Q: One tyrosine, on a helix of the target, sits at the heart of this site, with the binder's loops gathered around it. The target is a transcriptional regulator from Comamonadaceae, and the binder is a nanobody.
Target sequence: MNTPHRAQPLDQVAYAIEIVGGAAALARSLNVTTQAVCFWRDGKRRLPESLGARIESATGGRVTRQSLWPDTWKEVWPELIPGTDKHPPALDQKAQAAIKNEVVEAAHA
Starting nanobody: QVQLQESGGGLVQAGGSLRLSCAASGSISSNNPMGWYRQAPGKQREFVAISQNGITNYAGSVKGRFTISRDNAKNTVYLQMNSLEPEDTAVYYCNVFKRRTLYWGQGTQVTVSA

Predicted structure:
Amino acid sequence: MNTPHRAQPLDQVAYAIEIVGGAAALARSLNVTTQAVCFWRDGKRRLPESLGARIESATGGRVTRQSLWPDTWKEVWPELIPGTDKHPPALDQKAQAAIKNEVVEAAHA
Amino acid sequence: QVQLQESGGGLVQAGGSLRLSCAASGSISSNNPMGWYRQAPGKQREFVAISQNGITNYAGSVKGRFTISRDNAKNTVYLQMNSLEPEDTAVYYCNVFKRRTLYWGQGTQVTVSA
């Protein structure tokens, strides 16, 4: 496939716009232009993953990094995968903590 | 054109449980966010819970007590409400976001007596 898929996540950006009260309001929250927000909504520009946490915060958690990138969020933010570090088996708890720290640093680097 | 019908509201004593349902008409996929909001008398409508693509999120005041679930085959979202408190008394609204439009139900009353 030589044609890239439309910039995901069109519906999620439109939803974020609705939640915060307009494209201009979201643009102010993100410190970007209103035109950029509209381009992301309309699929004319790919939404950078670096804005994911800020959109999540601006929408009070109603739009999440997982909902913005449903196919790839686990690779970008493995620390958000449920159950990987909250309730490890008691036998493995020490080893899980060490592995978690290394994965989190790699994901943020 | 989406129509939403909430049900399951009622009167319950503090500490009790209720389960709300919201059935949507029309074609809804897991990509369409479905959520619950509530409005107490004299207050603004506030977010309660959302479900989208198997991912859920909650308002802090209900986290750990309320659980949203979803049956995509039936176009229905549920809100299991446990450990209810008088402060949970409100009209509960379901919504769905589809094709850049937010559709709302008419609401169902939940009353929690002390």
What does the starting interface look like?

A: Structures and binding effects alike are computed here, not measured, and residues are numbered straight along each chain. The tyrosine is target Y15. The binder's P33 (CDR1), I50 (CDR2) and F97 (CDR3) pack on it. Beside it, target R62 meets the binder's Y37, F47 and I50. CDR2 also reaches target Q12, G61 and Q66, while in CDR3 the binder's R100 forms a salt bridge with target D42 and L102 packs on target E18.

Q: Take the first variant: I to F at position 55 in CDR2, with R to K at position 100 in CDR3. I55 packs on target Q66. R100 packs on target A14, hydrogen-bonds to the backbone of target R41 and pairs with target D42. What happens?

A: The pair is expected to hurt, so the start remains the running best. F55 keeps Q66 and adds target W73, but K100 only grazes A14. Losing the charge pairing with D42 may be part of the reason, though two substitutions made together can't be separated.

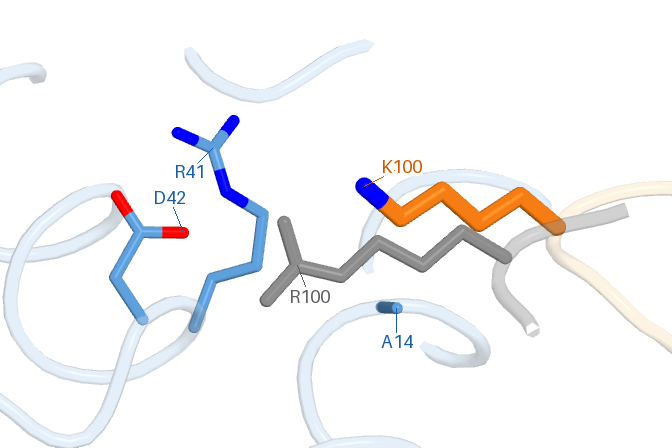
Close-up of R to K at position 100, near target A14, R41 and D42, with the old side chain gray, the new one orange and the target's residues blue. Only one of the repeated predictions is pictured each time, with dashes for its possible hydrogen bonds; the description keeps to bonds found in a majority of the models.

Q: Next, N to Q at position 31 in CDR1, with F to M at position 97 in CDR3. N31 has no steady contact, while F97 packs on target A14, Y15 and E18. Does the site miss the aromatic ring?

A: Apparently not: the variant is predicted to be beneficial, and both substitutions are carried forward. M97 packs on target D11, A14 and Y15, and the backbone of Q31 hydrogen-bonds to target Q12. Around them, the binder's Q52 gains a hydrogen bond to the backbone of target R62. Methionine is nonpolar and flexible, which may suit the helix surface, but the gain belongs to the pair.

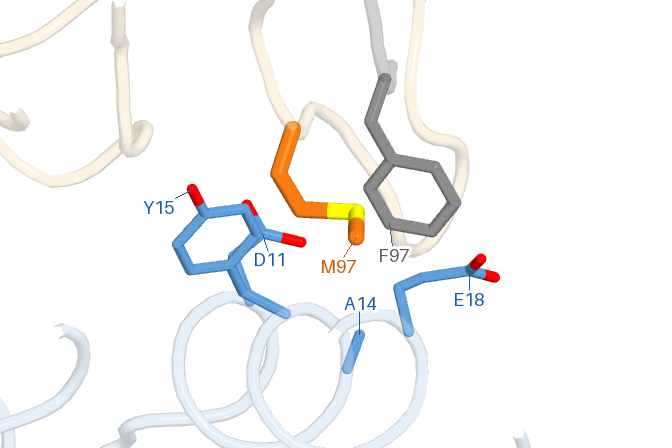
Close-up of F to M at position 97, with target D11, A14, Y15 and E18.

Q: Now I to H at position 55, alone. In the running best, I55 packs on target Q66 and S67.

A: This one is expected to hurt, and isoleucine stays. H55 still packs on Q66 and picks up W73, but leaves S67. Histidine is more polar than isoleucine, which could make it a poorer fit for a position that works by packing.

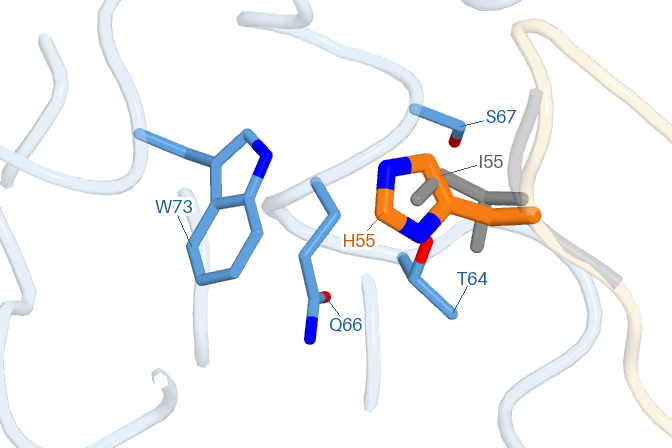
Close-up of I to H at position 55, with target T64, Q66, S67 and W73.

Q: Two CDR2 substitutions follow: Q to E at position 52 and I to L at position 55. Q52 hydrogen-bonds to target Q12 and S67 and to the backbone of target R62. I55 packs on Q66 and S67.

A: The variant is predicted to be strongly deleterious, and the running best is unchanged. The model no longer places the binder with any confidence, so there are no new contacts to read. One possibility is that the negative charge of glutamate is unwelcome where a neutral amide had been bonding, but the pair leaves that open.

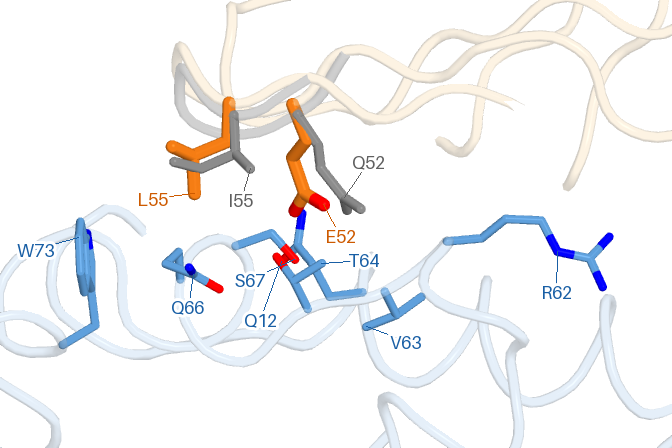
Q to E at position 52 and I to L at position 55, laid onto the earlier design's pose, with target Q12, R62, V63, T64, Q66, S67 and W73.

Q: What about I to M at position 50 with N to D at position 57, both in CDR2? I50 packs on target Y15 and R62, and N57 hydrogen-bonds to the backbone of target G61.

A: Together they are expected to hurt badly, so neither is kept. Again the predicted complex has no dependable arrangement. Aspartate lacks the amide group of asparagine, which may cost the bond to the glycine backbone. Methionine's share is unknown.

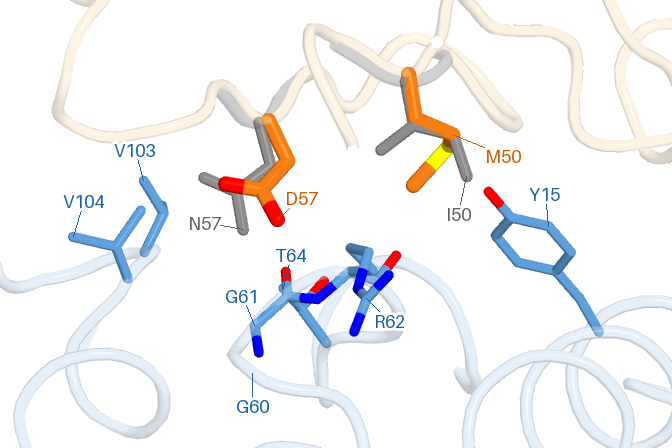
I to M at position 50 and N to D at position 57, laid onto the earlier design's pose, with target Y15, G60, G61, R62, T64, V103 and V104.

Q: The next variant trades basic residues in CDR3: K to R at position 98 and R to K at position 100. K98 hardly meets target D11. R100 packs on target A14 and R41, pairs with D42 and bonds to D11 through its own backbone.

A: Even with every charge preserved, the swap is predicted to be deleterious, and the running best stands. K100 keeps all those contacts, and R98 is as marginal as K98 was. The binder's L102 does lose its packing on target E18, but M97 gains contact there, so the contacts don't clearly explain the result.

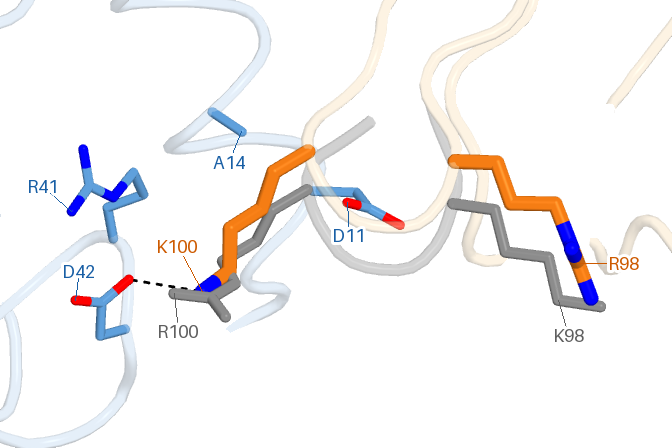
Close-up of K to R at position 98 and R to K at position 100, with target D11, A14, R41 and D42.

Q: Then L to H at position 102, at the end of CDR3. L102 packs on target Y15 and E18.

A: That single substitution is expected to hurt severely, so leucine remains. The modelled complex loses its definite pose. Swapping a greasy side chain for a polar ring probably weakens the packing against Y15.

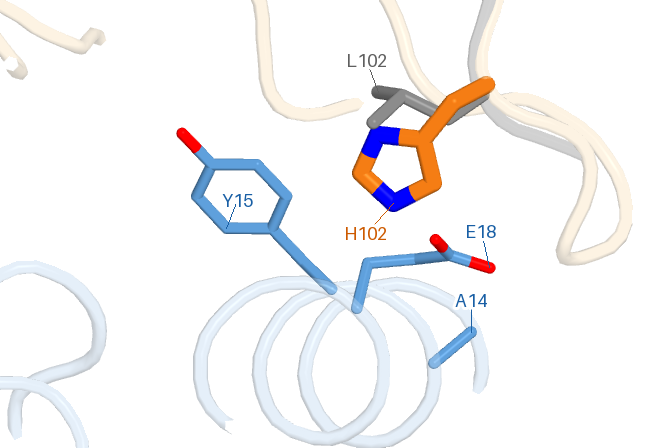
L to H at position 102, laid onto the earlier design's pose, with target A14, Y15 and E18.

Q: Back in CDR2, N to G at position 53 comes with I to Y at position 55. N53 hydrogen-bonds to the backbone of target S67 and packs on P70, while I55 packs on Q66 and S67.

A: A large loss is predicted, and the running best doesn't move. G53 has no steady contact and Y55 only skims target T64. Glycine has no side chain to replace asparagine's bond, though the tyrosine may be just as much to blame.

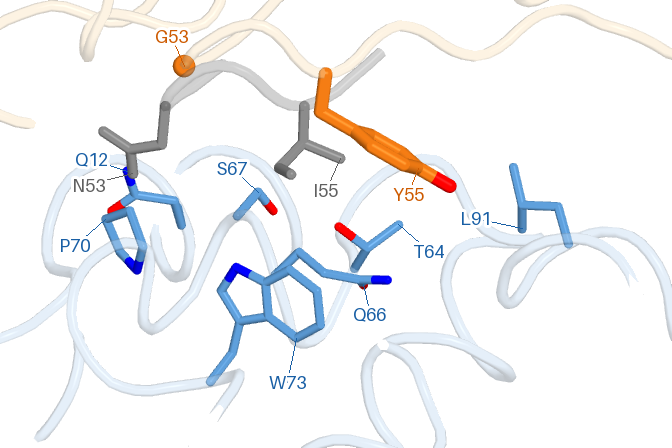
Close-up of N to G at position 53 and I to Y at position 55, with target Q12, T64, Q66, S67, P70, W73 and L91.

Q: Consider Q to N at position 52, a shorter side chain with the same amide. Q52 hydrogen-bonds to target Q12, S67 and the backbone of R62, and packs on S67.

A: It is predicted to be beneficial, and N52 joins the running best. N52 keeps the bonds to Q12 and the R62 backbone but gives up S67. Its neighbor N53 now packs on S67 and bonds to the backbone of Q66, and N57 adds a bond to the backbone of G60. The shorter amide may simply let the rest of CDR2 settle better.

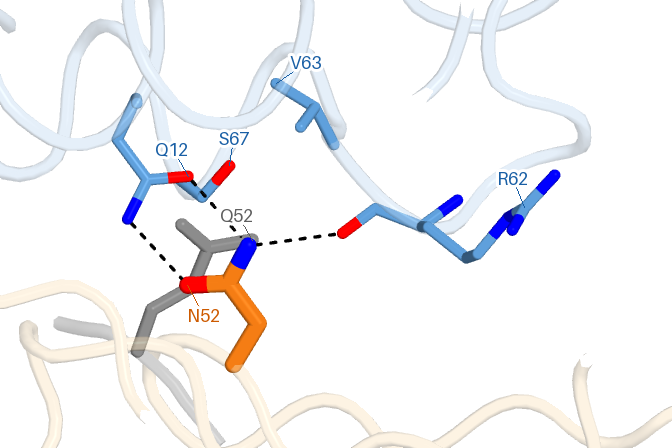
Close-up of Q to N at position 52, with target Q12, R62, V63 and S67.

Q: With N52 in place, try N to G there, plus L to H at position 102. N52 holds Q12 and the R62 backbone; L102 packs on Y15 and E18.

A: This variant is expected to hurt greatly, and both old residues stay. No trustworthy placement emerges. Glycine removes the amide and histidine is more polar than leucine; H102 was already predicted to be very harmful alone, in the earlier background, so the part played by G52 is unclear.

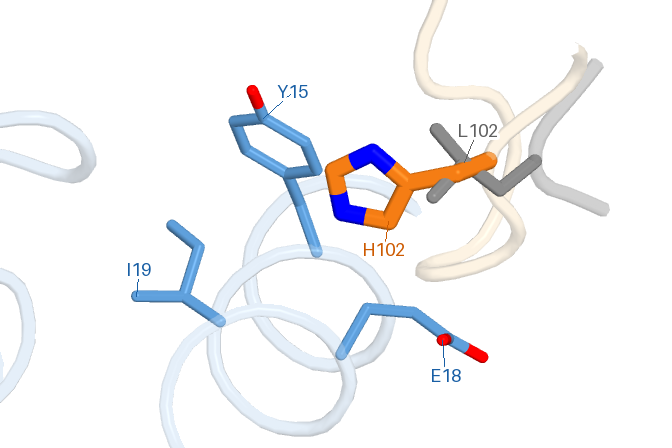
L to H at position 102, laid onto the earlier design's pose, with target Y15, E18 and I19.

Q: How about N to H at position 57 with M to D at position 97? N57 hydrogen-bonds to the backbones of target G60 and G61, and M97 packs on D11, A14 and Y15.

A: The pair is predicted to be highly deleterious, leaving the running best as it was. The pose can't be relied on. Aspartate would put a negative charge near target D11, a likely source of repulsion, but H57 could matter too.

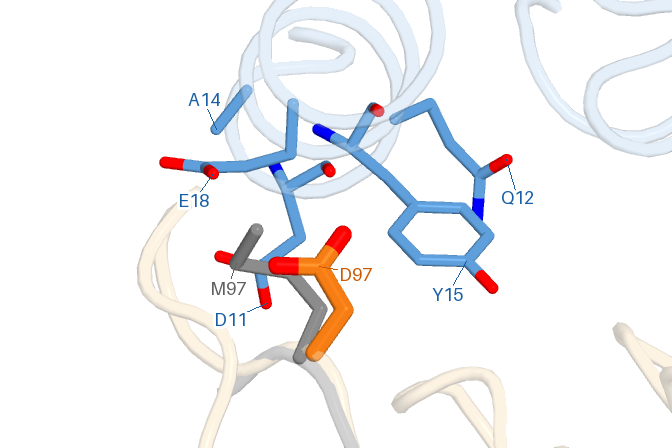
M to D at position 97, laid onto the earlier design's pose, with target D11, Q12, A14, Y15 and E18.

Q: And N to G at position 57 with R to D at position 100? N57 has the same two backbone bonds. R100 packs on target L10 and A14, bonds to the backbone of R41 and pairs with D42; its own backbone bonds to D11.

A: Much weaker binding is predicted, and neither substitution is adopted. The binder is left without a clear position. Reversing the charge at 100 sets acid against D42, which plausibly hurts, while G57 loses a bonding side chain. The shares can't be assigned.

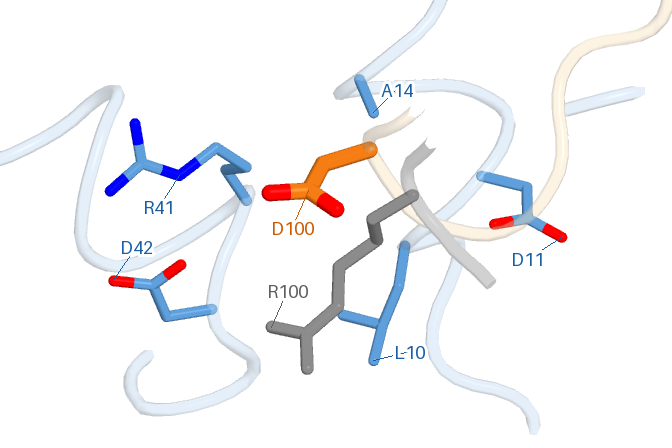
R to D at position 100, laid onto the earlier design's pose, with target L10, D11, A14, R41 and D42.

Q: Position 55 returns, alone: I to S. I55 now packs on target T64 and Q66.

A: The substitution is expected to hurt a great deal, so I55 is retained. S55 makes no steady contact. Serine is small and polar, and probably can't supply the packing isoleucine gave.

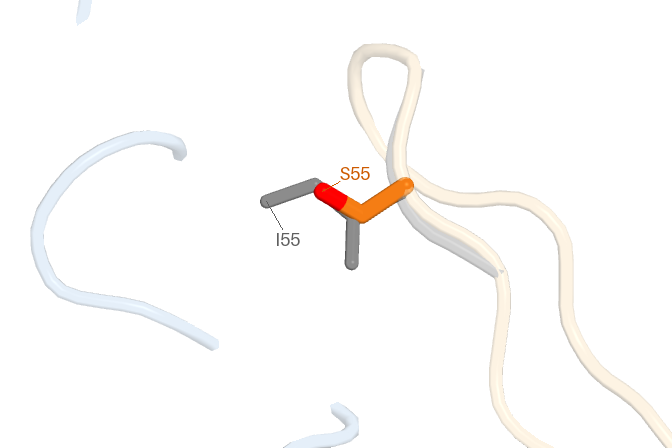
Close-up of I to S at position 55, with the old binder laid onto the new pose and no target residue close enough to be drawn.

Q: Could position 102 take a larger greasy residue, L to F? L102 packs on Y15 and E18.

A: No, it is predicted to be strongly deleterious, and leucine stays. Yet F102 packs on the same two residues, and M97 even gains E18. The contacts don't account for the drop; the ring's extra bulk is only a guess.

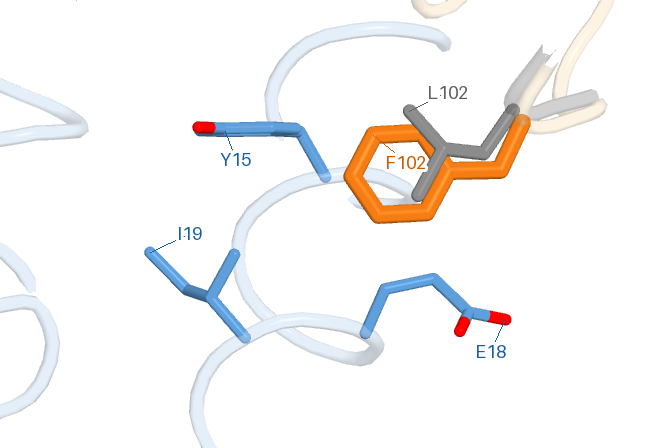
Close-up of L to F at position 102, with target Y15, E18 and I19.

Q: Next, K to E at position 98 with R to K at position 100. K98 barely reaches D11, while R100 has the packing, backbone bonds and D42 pairing described before.

A: A heavy loss is expected, and the running best holds. The model finds no firm pose. A glutamate near target D11 may add repulsion, though K100 is changed as well.

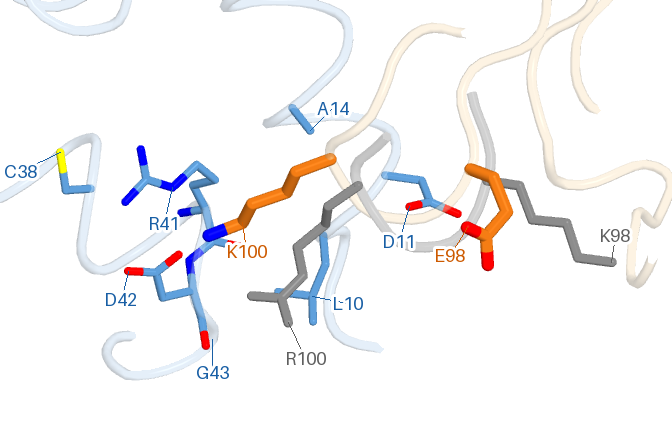
K to E at position 98 and R to K at position 100, laid onto the earlier design's pose, with target L10, D11, A14, C38, R41, D42 and G43.

Q: Now I to L at position 55 by itself, where I55 packs on T64 and Q66.

A: It is predicted to be neutral, so isoleucine is kept. L55 packs on the same two residues, as might be expected of a side chain equal in size and equally nonpolar.

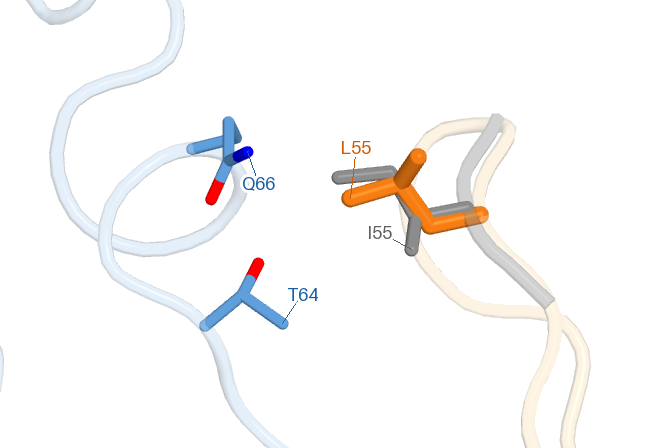
Close-up of I to L at position 55, with target T64 and Q66.

Q: Finally, I to V at position 50 with N to S at position 53. I50 packs on Y15 and R62; N53 bonds to the backbone of Q66 and packs on S67.

A: The pair is predicted to be beneficial and is carried forward. V50 keeps both contacts and S53 still packs on S67, but the Q66 bond goes, as does one between the binder's Y37 and Y15. The contacts don't show where the gain comes from.

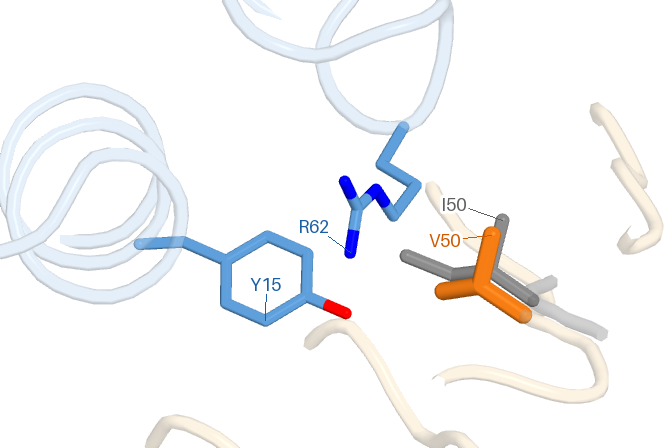
Close-up of I to V at position 50, with target Y15 and R62.

Q: Where does that leave the design?

A: This last variant is the overall best, with a large predicted improvement over the start. It carries Q31, V50, N52, S53 and M97.
Final nanobody: QVQLQESGGGLVQAGGSLRLSCAASGSISSQNPMGWYRQAPGKQREFVAVSNSGITNYAGSVKGRFTISRDNAKNTVYLQMNSLEPEDTAVYYCNVMKRRTLYWGQGTQVTVSA

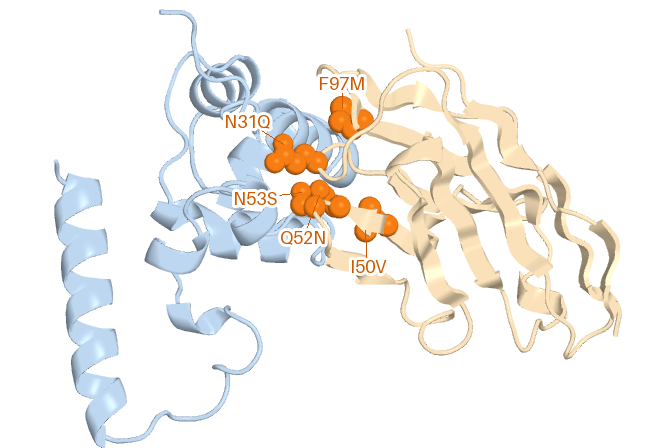
The whole final complex, with the target pale blue, the binder pale orange and the side chains that differ from the start as orange spheres.

Q: So what does this target want from a binder?

A: Around Y15, the predictions favor nonpolar side chains: valine or isoleucine at 50, methionine at 97 and leucine at 102, where both histidine and phenylalanine are costly alone. Position 55 wants a mid-sized aliphatic: leucine matches isoleucine, histidine and serine hurt, and phenylalanine and tyrosine fared badly only in company. At 52 a short neutral amide is favored; glutamate and glycine look risky, though neither was isolated. Asparagine at 57 is worth keeping for the glycine backbones, since every variant replacing it fell far, always with a partner change. Position 53 accepts serine alongside V50. Near D11 and D42, the predictions favor basic residues, lysine at 98 and arginine at 100, and advise against acids. Even lysine at 100 accompanied a loss each time, but never alone, so that preference remains tentative.